# Side-chain edits in a nanobody against a BON domain-containing protein

The starting design was a nanobody (VHH) modelled against a mostly helical surface of a BON domain-containing protein from Pirellulaceae. All structures and binding effects described here were computed, and none was measured at the bench.

Target sequence: MNRNLQSIEFRVKSSLTRVGCVDLIVTDFGDGDVEIAGHVDSYNDRVLAITVTRALPGVRRITDSMRH

Starting nanobody: QVQLVETGGGLVQAGGSLRLSCAASGRLSSDYAMAWFRQAPGTEREFVALIYRDGNTLYADSVKGRFVISRDNDKNMAYLQMNSLKSEDTAIYYCGALRLRYDSGSTIRVNFDYWGQGTQVTVSS

Residues are numbered sequentially along each chain, without an antibody numbering scheme. The binder's CDR3 laid L100, I108, V110 and F112 along the target helix that carries R46, V47, I50, T51, R54 and A55. In CDR2, Y52 met target V47, and L58 met target N44 and L48. The framework also took part: F37 touched target A55, F47 covered target V19, L48 and V52, and E44 formed a salt bridge with target R11.

## 1. L to K at position 50

In our computational screen, L to K at position 50 was predicted to weaken binding. This CDR2 leucine had only grazed target T51, yet the variant could not be placed reliably. A charge may be hard to accommodate beside this largely nonpolar surface.

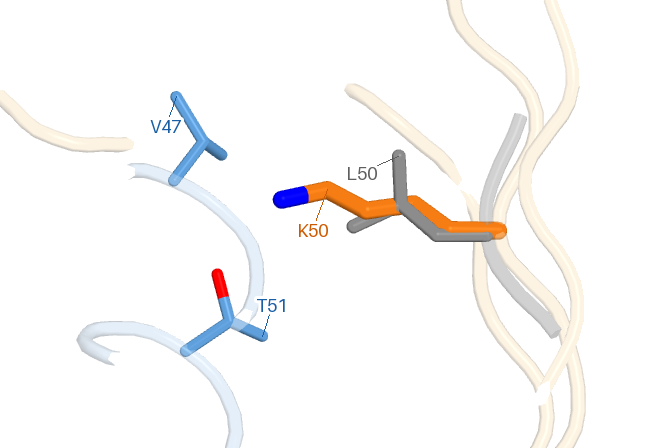
L to K at position 50, overlaid on the earlier pose, with the old side chain gray, the new one orange, and target V47 and T51 blue. The close-ups each come from a single predicted structure, whose polar contacts are dashed; the text counts only contacts that most of the models share.

## 2. T to G at position 107

Modelling T to G at position 107 suggested better binding, and the variant became the running best. The CDR3 threonine had made no steady contact, whereas glycine brushed target R46 and D64. Neighboring binder I108 gained a backbone hydrogen bond to target D64, and binder F37 reached target T51. Glycine's small size and flexibility may have let the loop settle closer.

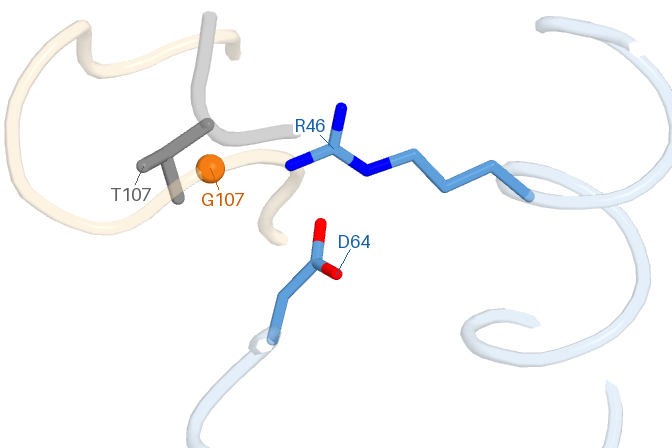
T to G at position 107, with target R46 and D64.

## 3. I to V at position 108

We judged I to V at position 108 neutral for predicted binding, and it was not kept. Although one carbon smaller, valine preserved this CDR3 site's packing against target Y43, R46, V47 and I50 and its backbone hydrogen bond to D64.

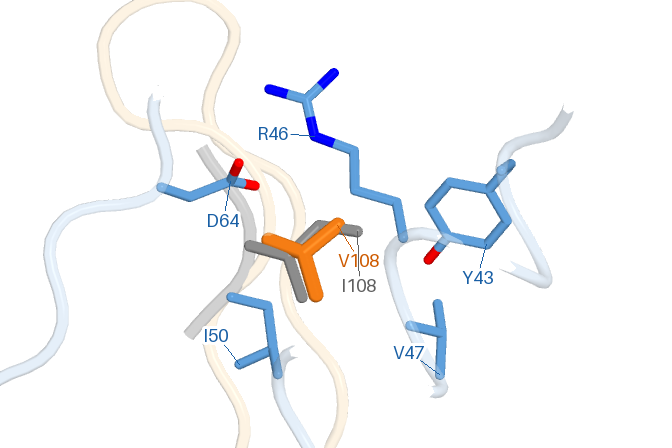
I to V at position 108, with target Y43, R46, V47, I50 and D64.

## 4. F to I at position 112

With F to I at position 112, binding was expected to be better, and the edit was carried forward. The smaller CDR3 side chain kept target R54 and A55 but gave up T51. Binder F47 replaced F37 against target T51, while binder A60 and D61 gained contact with target V19. Removing the ring perhaps allowed the framework to seat better.

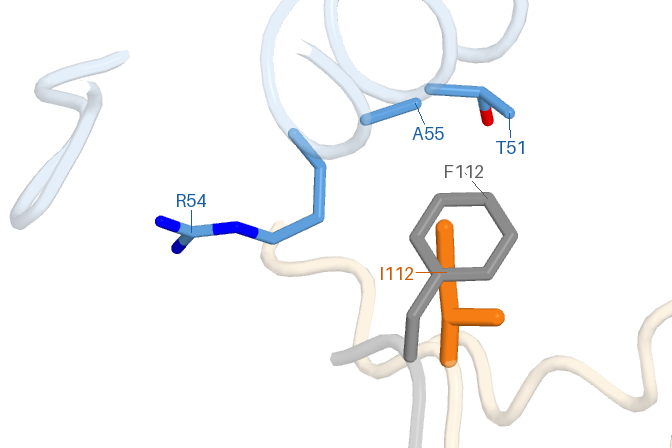
F to I at position 112, with target T51, R54 and A55.

## 5. Edits at positions 52, 58 and 110

Together, Y to H at position 52, L to V at position 58 and V to T at position 110 were predicted to weaken binding greatly. Binder Y52 had hydrogen-bonded to target N44, and the three original residues had covered target V47, L48, I50 and T51. No dependable pose emerged. Smaller or more polar residues may cover this helix poorly, but no single edit could be blamed.

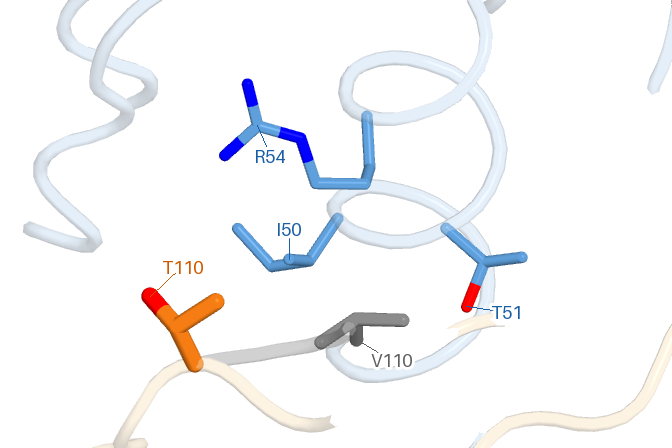
V to T at position 110, overlaid on the earlier pose, with target I50, T51 and R54.

## 6. Edits at positions 59 and 107

Modelling Y to H at position 59 with G to Y at position 107 suggested poorer binding. CDR2 position 59 lost its faint contact with target V19, and the new tyrosine skimmed only target D64. Binder V110 gained a backbone hydrogen bond to target R54, but binder I108 lost its bond to target D64. Bulk at 107 may have displaced the loop, although the edits were not separated.

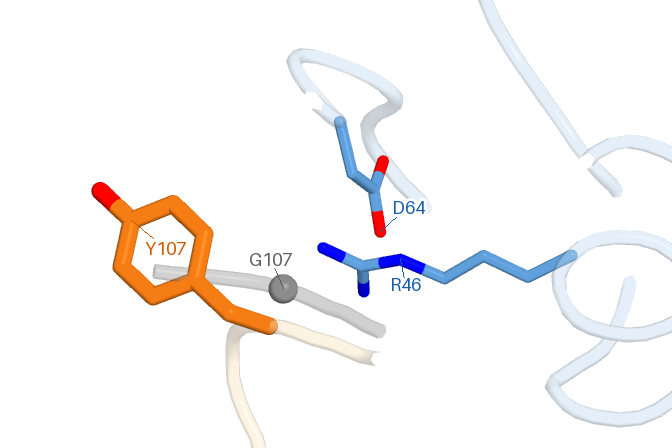
G to Y at position 107, with target R46 and D64.

## 7. Y to F at position 52

We judged Y to F at position 52 a loss for predicted binding. Phenylalanine rested against target N44 and V47 but lacked the hydroxyl to hydrogen-bond with N44. Binder F47 and V110 also lost target T51, and binder D61 lost target V19, suggesting that the bond helped position the wider interface.

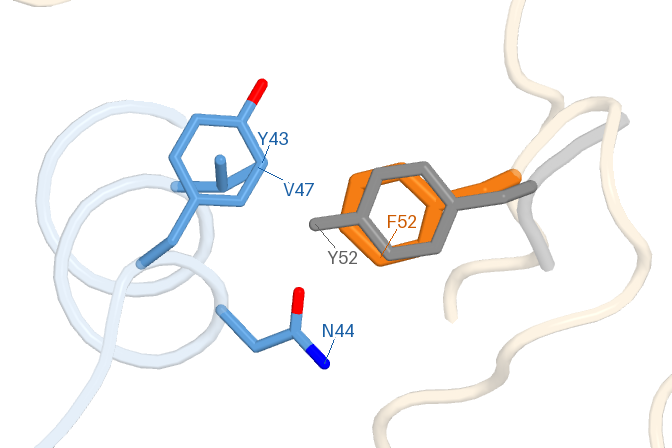
Y to F at position 52, with target Y43, N44 and V47.

## 8. Edits at positions 28 and 107

With L to I at position 28 and G to R at position 107, binding was expected to be far poorer. CDR1 position 28 made no steady contact in either form, and arginine, like glycine, only brushed target R46 and D64. Binder F37 regained target T51, but binder A60 and D61 lost target V19, and binder L100 lost target V47. Crowding or repulsion near target R46 was a plausible but unproven cause.

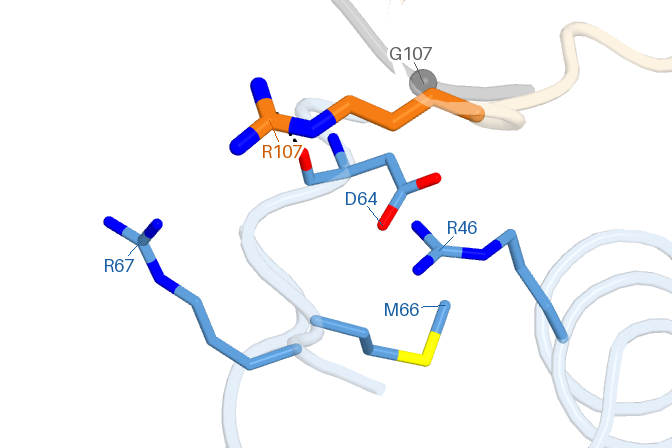
G to R at position 107, with target R46, D64, M66 and R67.

## 9. Edits at positions 58 and 108

In our screen, L to I at position 58 with I to V at position 108 was predicted to strengthen binding greatly, and both entered the running best. Binder I58 retained target N44, V47 and L48. Binder V108 kept its predecessor's contacts and recovered target I50, while binder Y52 added target Y43. Valine alone had been neutral in an earlier design, so the gain may reflect a better-fitting branch at 58 or the pair acting together.

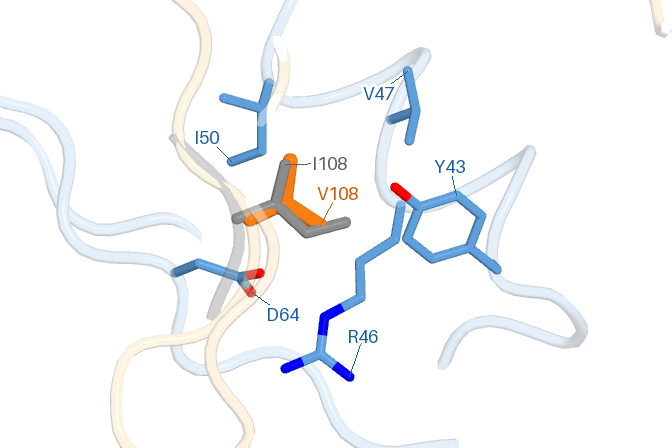
I to V at position 108, with target Y43, R46, V47, I50 and D64.

## 10. Y to F at position 52

Modelling Y to F at position 52 on the new running best suggested poorer binding. The ring still lay against target Y43 and V47, but its hydrogen bond to N44 was gone. A new bond from binder N56 to target N44 apparently did not compensate.

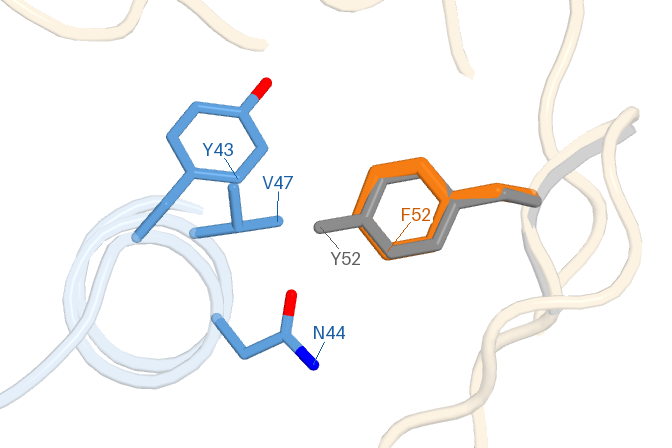
Y to F at position 52, with target Y43, N44 and V47.

## 11. Y to K at position 52

We judged Y to K at position 52 a large loss for predicted binding, and the variant's placement was uncertain. Lysine can donate hydrogen bonds, but its flexible, charged chain probably could not replace a ring that covered target Y43 and V47 while presenting a hydroxyl to N44.

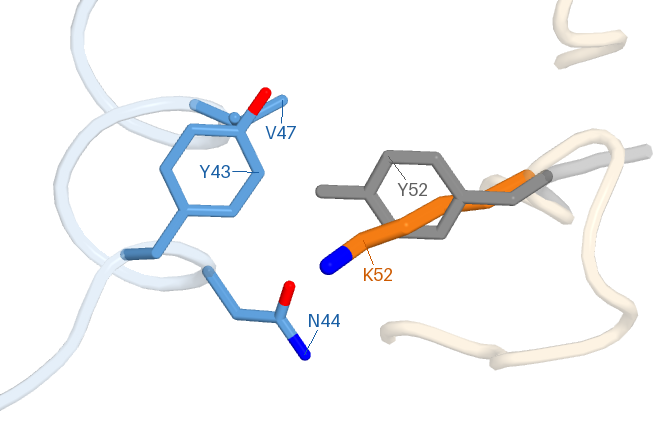
Y to K at position 52, overlaid on the earlier pose, with target Y43, N44 and V47.

## 12. Edits at positions 56 and 57

With N to E at position 56 and T to M at position 57, binding was expected to be far poorer. Both original CDR2 residues had only grazed target N44, and the variant had no reliable pose. Such slight contacts did not explain the loss.

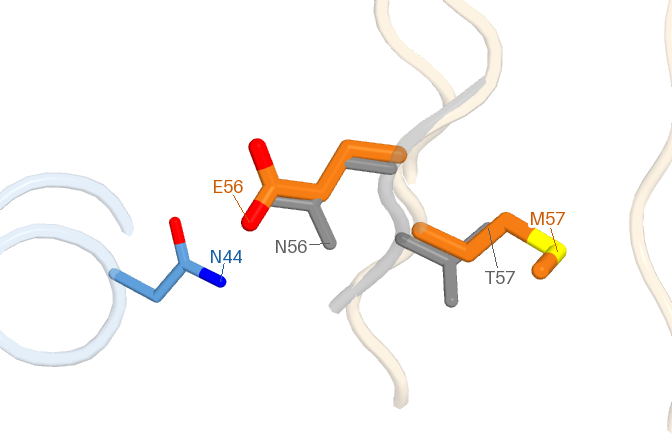
N to E at position 56 and T to M at position 57, overlaid on the earlier pose, with target N44.

## 13. Edits at positions 56 and 107

Combining N to M at position 56 with G to N at position 107 was predicted to weaken binding greatly. Light contacts with target N44, R46 and D64 disappeared as the binder shifted. Binder Y52 lost target Y43 and its hydrogen bond to N44, and binder A60 lost target V19. Either edit could have disturbed its loop.

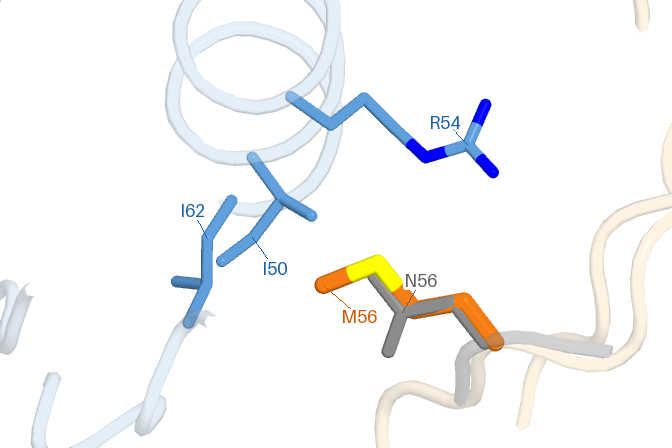
N to M at position 56, with the old binder overlaid on the new pose beside target I50, R54 and I62.

## 14. S to G at position 106

Modelling S to G at position 106 suggested essentially unchanged binding, so the running best stood. This CDR3 position traded a glancing contact with target D64 for one with R46. Binder L98 reached target T51 and binder Y102 hydrogen-bonded to target Y43, but binder V108 lost target I50. These changes may have cancelled out.

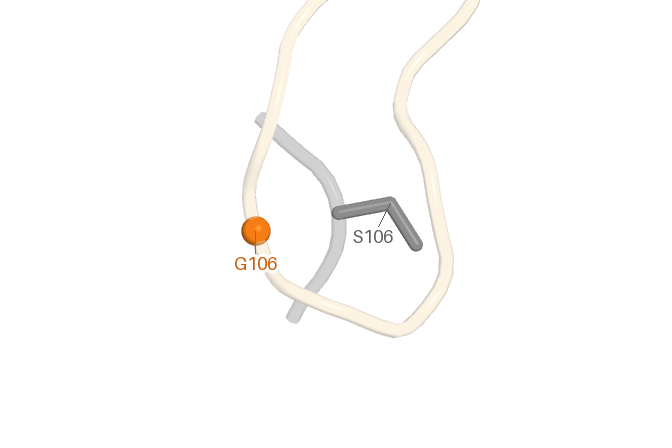
S to G at position 106, with no target residue near enough to draw.

## 15. N to L at position 56

We judged N to L at position 56 a large loss for predicted binding. The pose moved, leaving leucine lightly touching target R54 where asparagine had bordered N44, and binder Y52 lost its hydrogen bond to target N44. This lone edit suggested that the polar asparagine helped keep CDR2 in place despite making little contact.

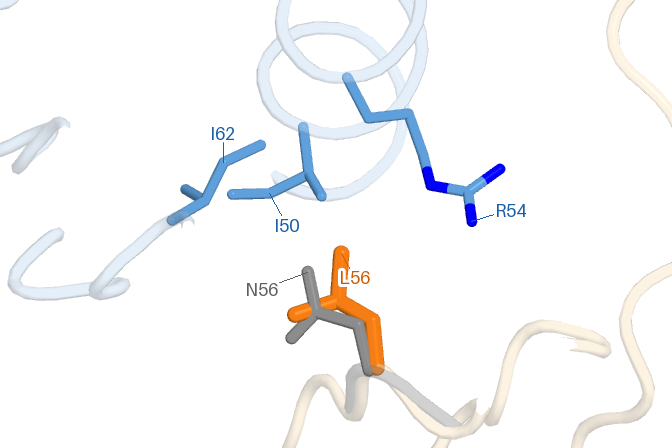
N to L at position 56, with the old binder overlaid on the new pose beside target I50, R54 and I62.

## 16. Edits at positions 56 and 108

With N to Y at position 56 and V to N at position 108, binding was expected to be far poorer. The binder adopted a different pose. Tyrosine lay against target I50, R54 and I62 and hydrogen-bonded to the I62 backbone. Position 108 left its helical patch and target D64 to contact target V19 and bond to its backbone. The new contacts apparently could not repay the loss of the original arrangement.

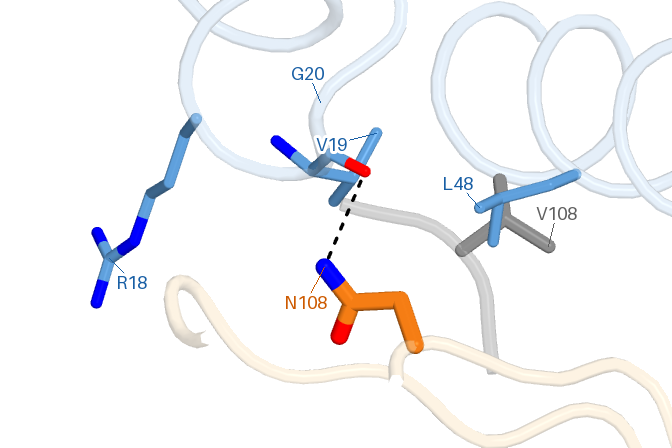
V to N at position 108, with the old binder overlaid on the new pose beside target R18, V19, G20 and L48.

## 17. Edits at positions 100, 102 and 106

In our screen, L to I at position 100, Y to E at position 102 and S to G at position 106 were together predicted to strengthen binding, and all three CDR3 edits were kept. Positions 100 and 102 still met target V47 and Y43, respectively, and glycine brushed target R46. Binder Y52 lost target Y43, and binder V110 lost target R54, so the contacts did not explain the gain. Glutamate might complement nearby target R46, but only the glycine edit had been tested alone, and it was neutral.

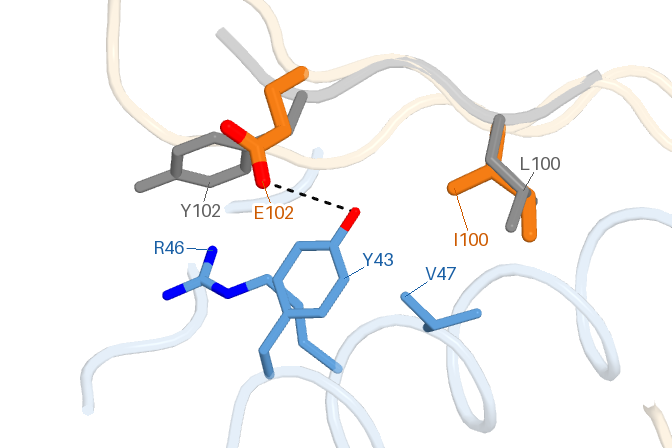
L to I at position 100 and Y to E at position 102, with target Y43, R46 and V47.

## 18. Edits at positions 50, 58 and 112

Modelling L to Y at position 50, I to T at position 58 and I to L at position 112 suggested far poorer binding. Tyrosine packed against target V47, L48 and T51 and hydrogen-bonded to T51. However, threonine retained only target L48, and leucine only target R54. Binder Y52 lost its bond to target N44, while binder F47 and A60 lost target T51 and V19, respectively. The scattered losses probably outweighed the local gain.

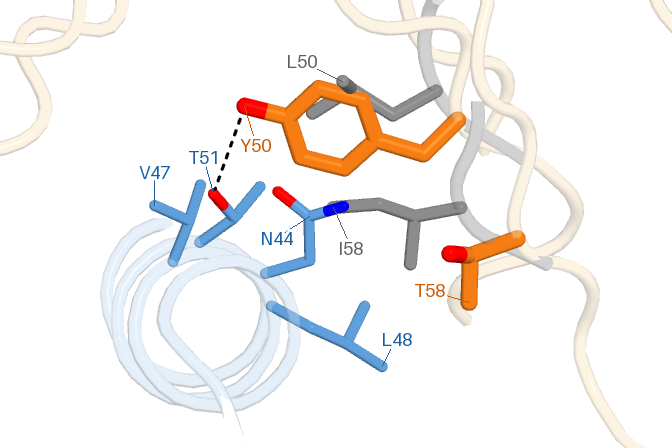
L to Y at position 50 and I to T at position 58, with target N44, V47, L48 and T51.

## The final design and the target's preferences

The overall best was the design from trial 17, predicted to bind far better than the start through a confidently modelled interface. It carried I58, I100, E102, G106, G107, V108 and I112.

Final nanobody: QVQLVETGGGLVQAGGSLRLSCAASGRLSSDYAMAWFRQAPGTEREFVALIYRDGNTIYADSVKGRFVISRDNDKNMAYLQMNSLKSEDTAIYYCGALRIREDSGGGVRVNIDYWGQGTQVTVSS

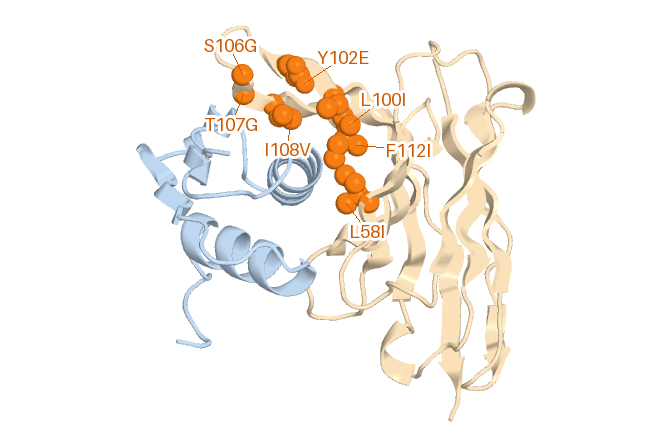
The final complex, with the target pale blue, the binder pale orange and side chains that differ from the start as orange spheres.

The predictions favored branched nonpolar side chains along the target helix from Y43 to A55: isoleucine at binder positions 58, 100 and 112, and valine at 108 and 110. Among these, only I112 showed a benefit in isolation. Binder framework residues F37, F47, A60 and W115 extended the nonpolar surface, and binder E44 paired with target R11.

They also favored tyrosine at binder position 52, hydrogen-bonded to target N44, with asparagine nearby at 56. Glycine was preferred at 107, probably because it let the adjacent backbone reach target D64. The changes to avoid, by these predictions, were lysine at binder position 50 or 52, removal of the hydroxyl at 52, replacement of asparagine at 56 and, less certainly, any side chain at 107.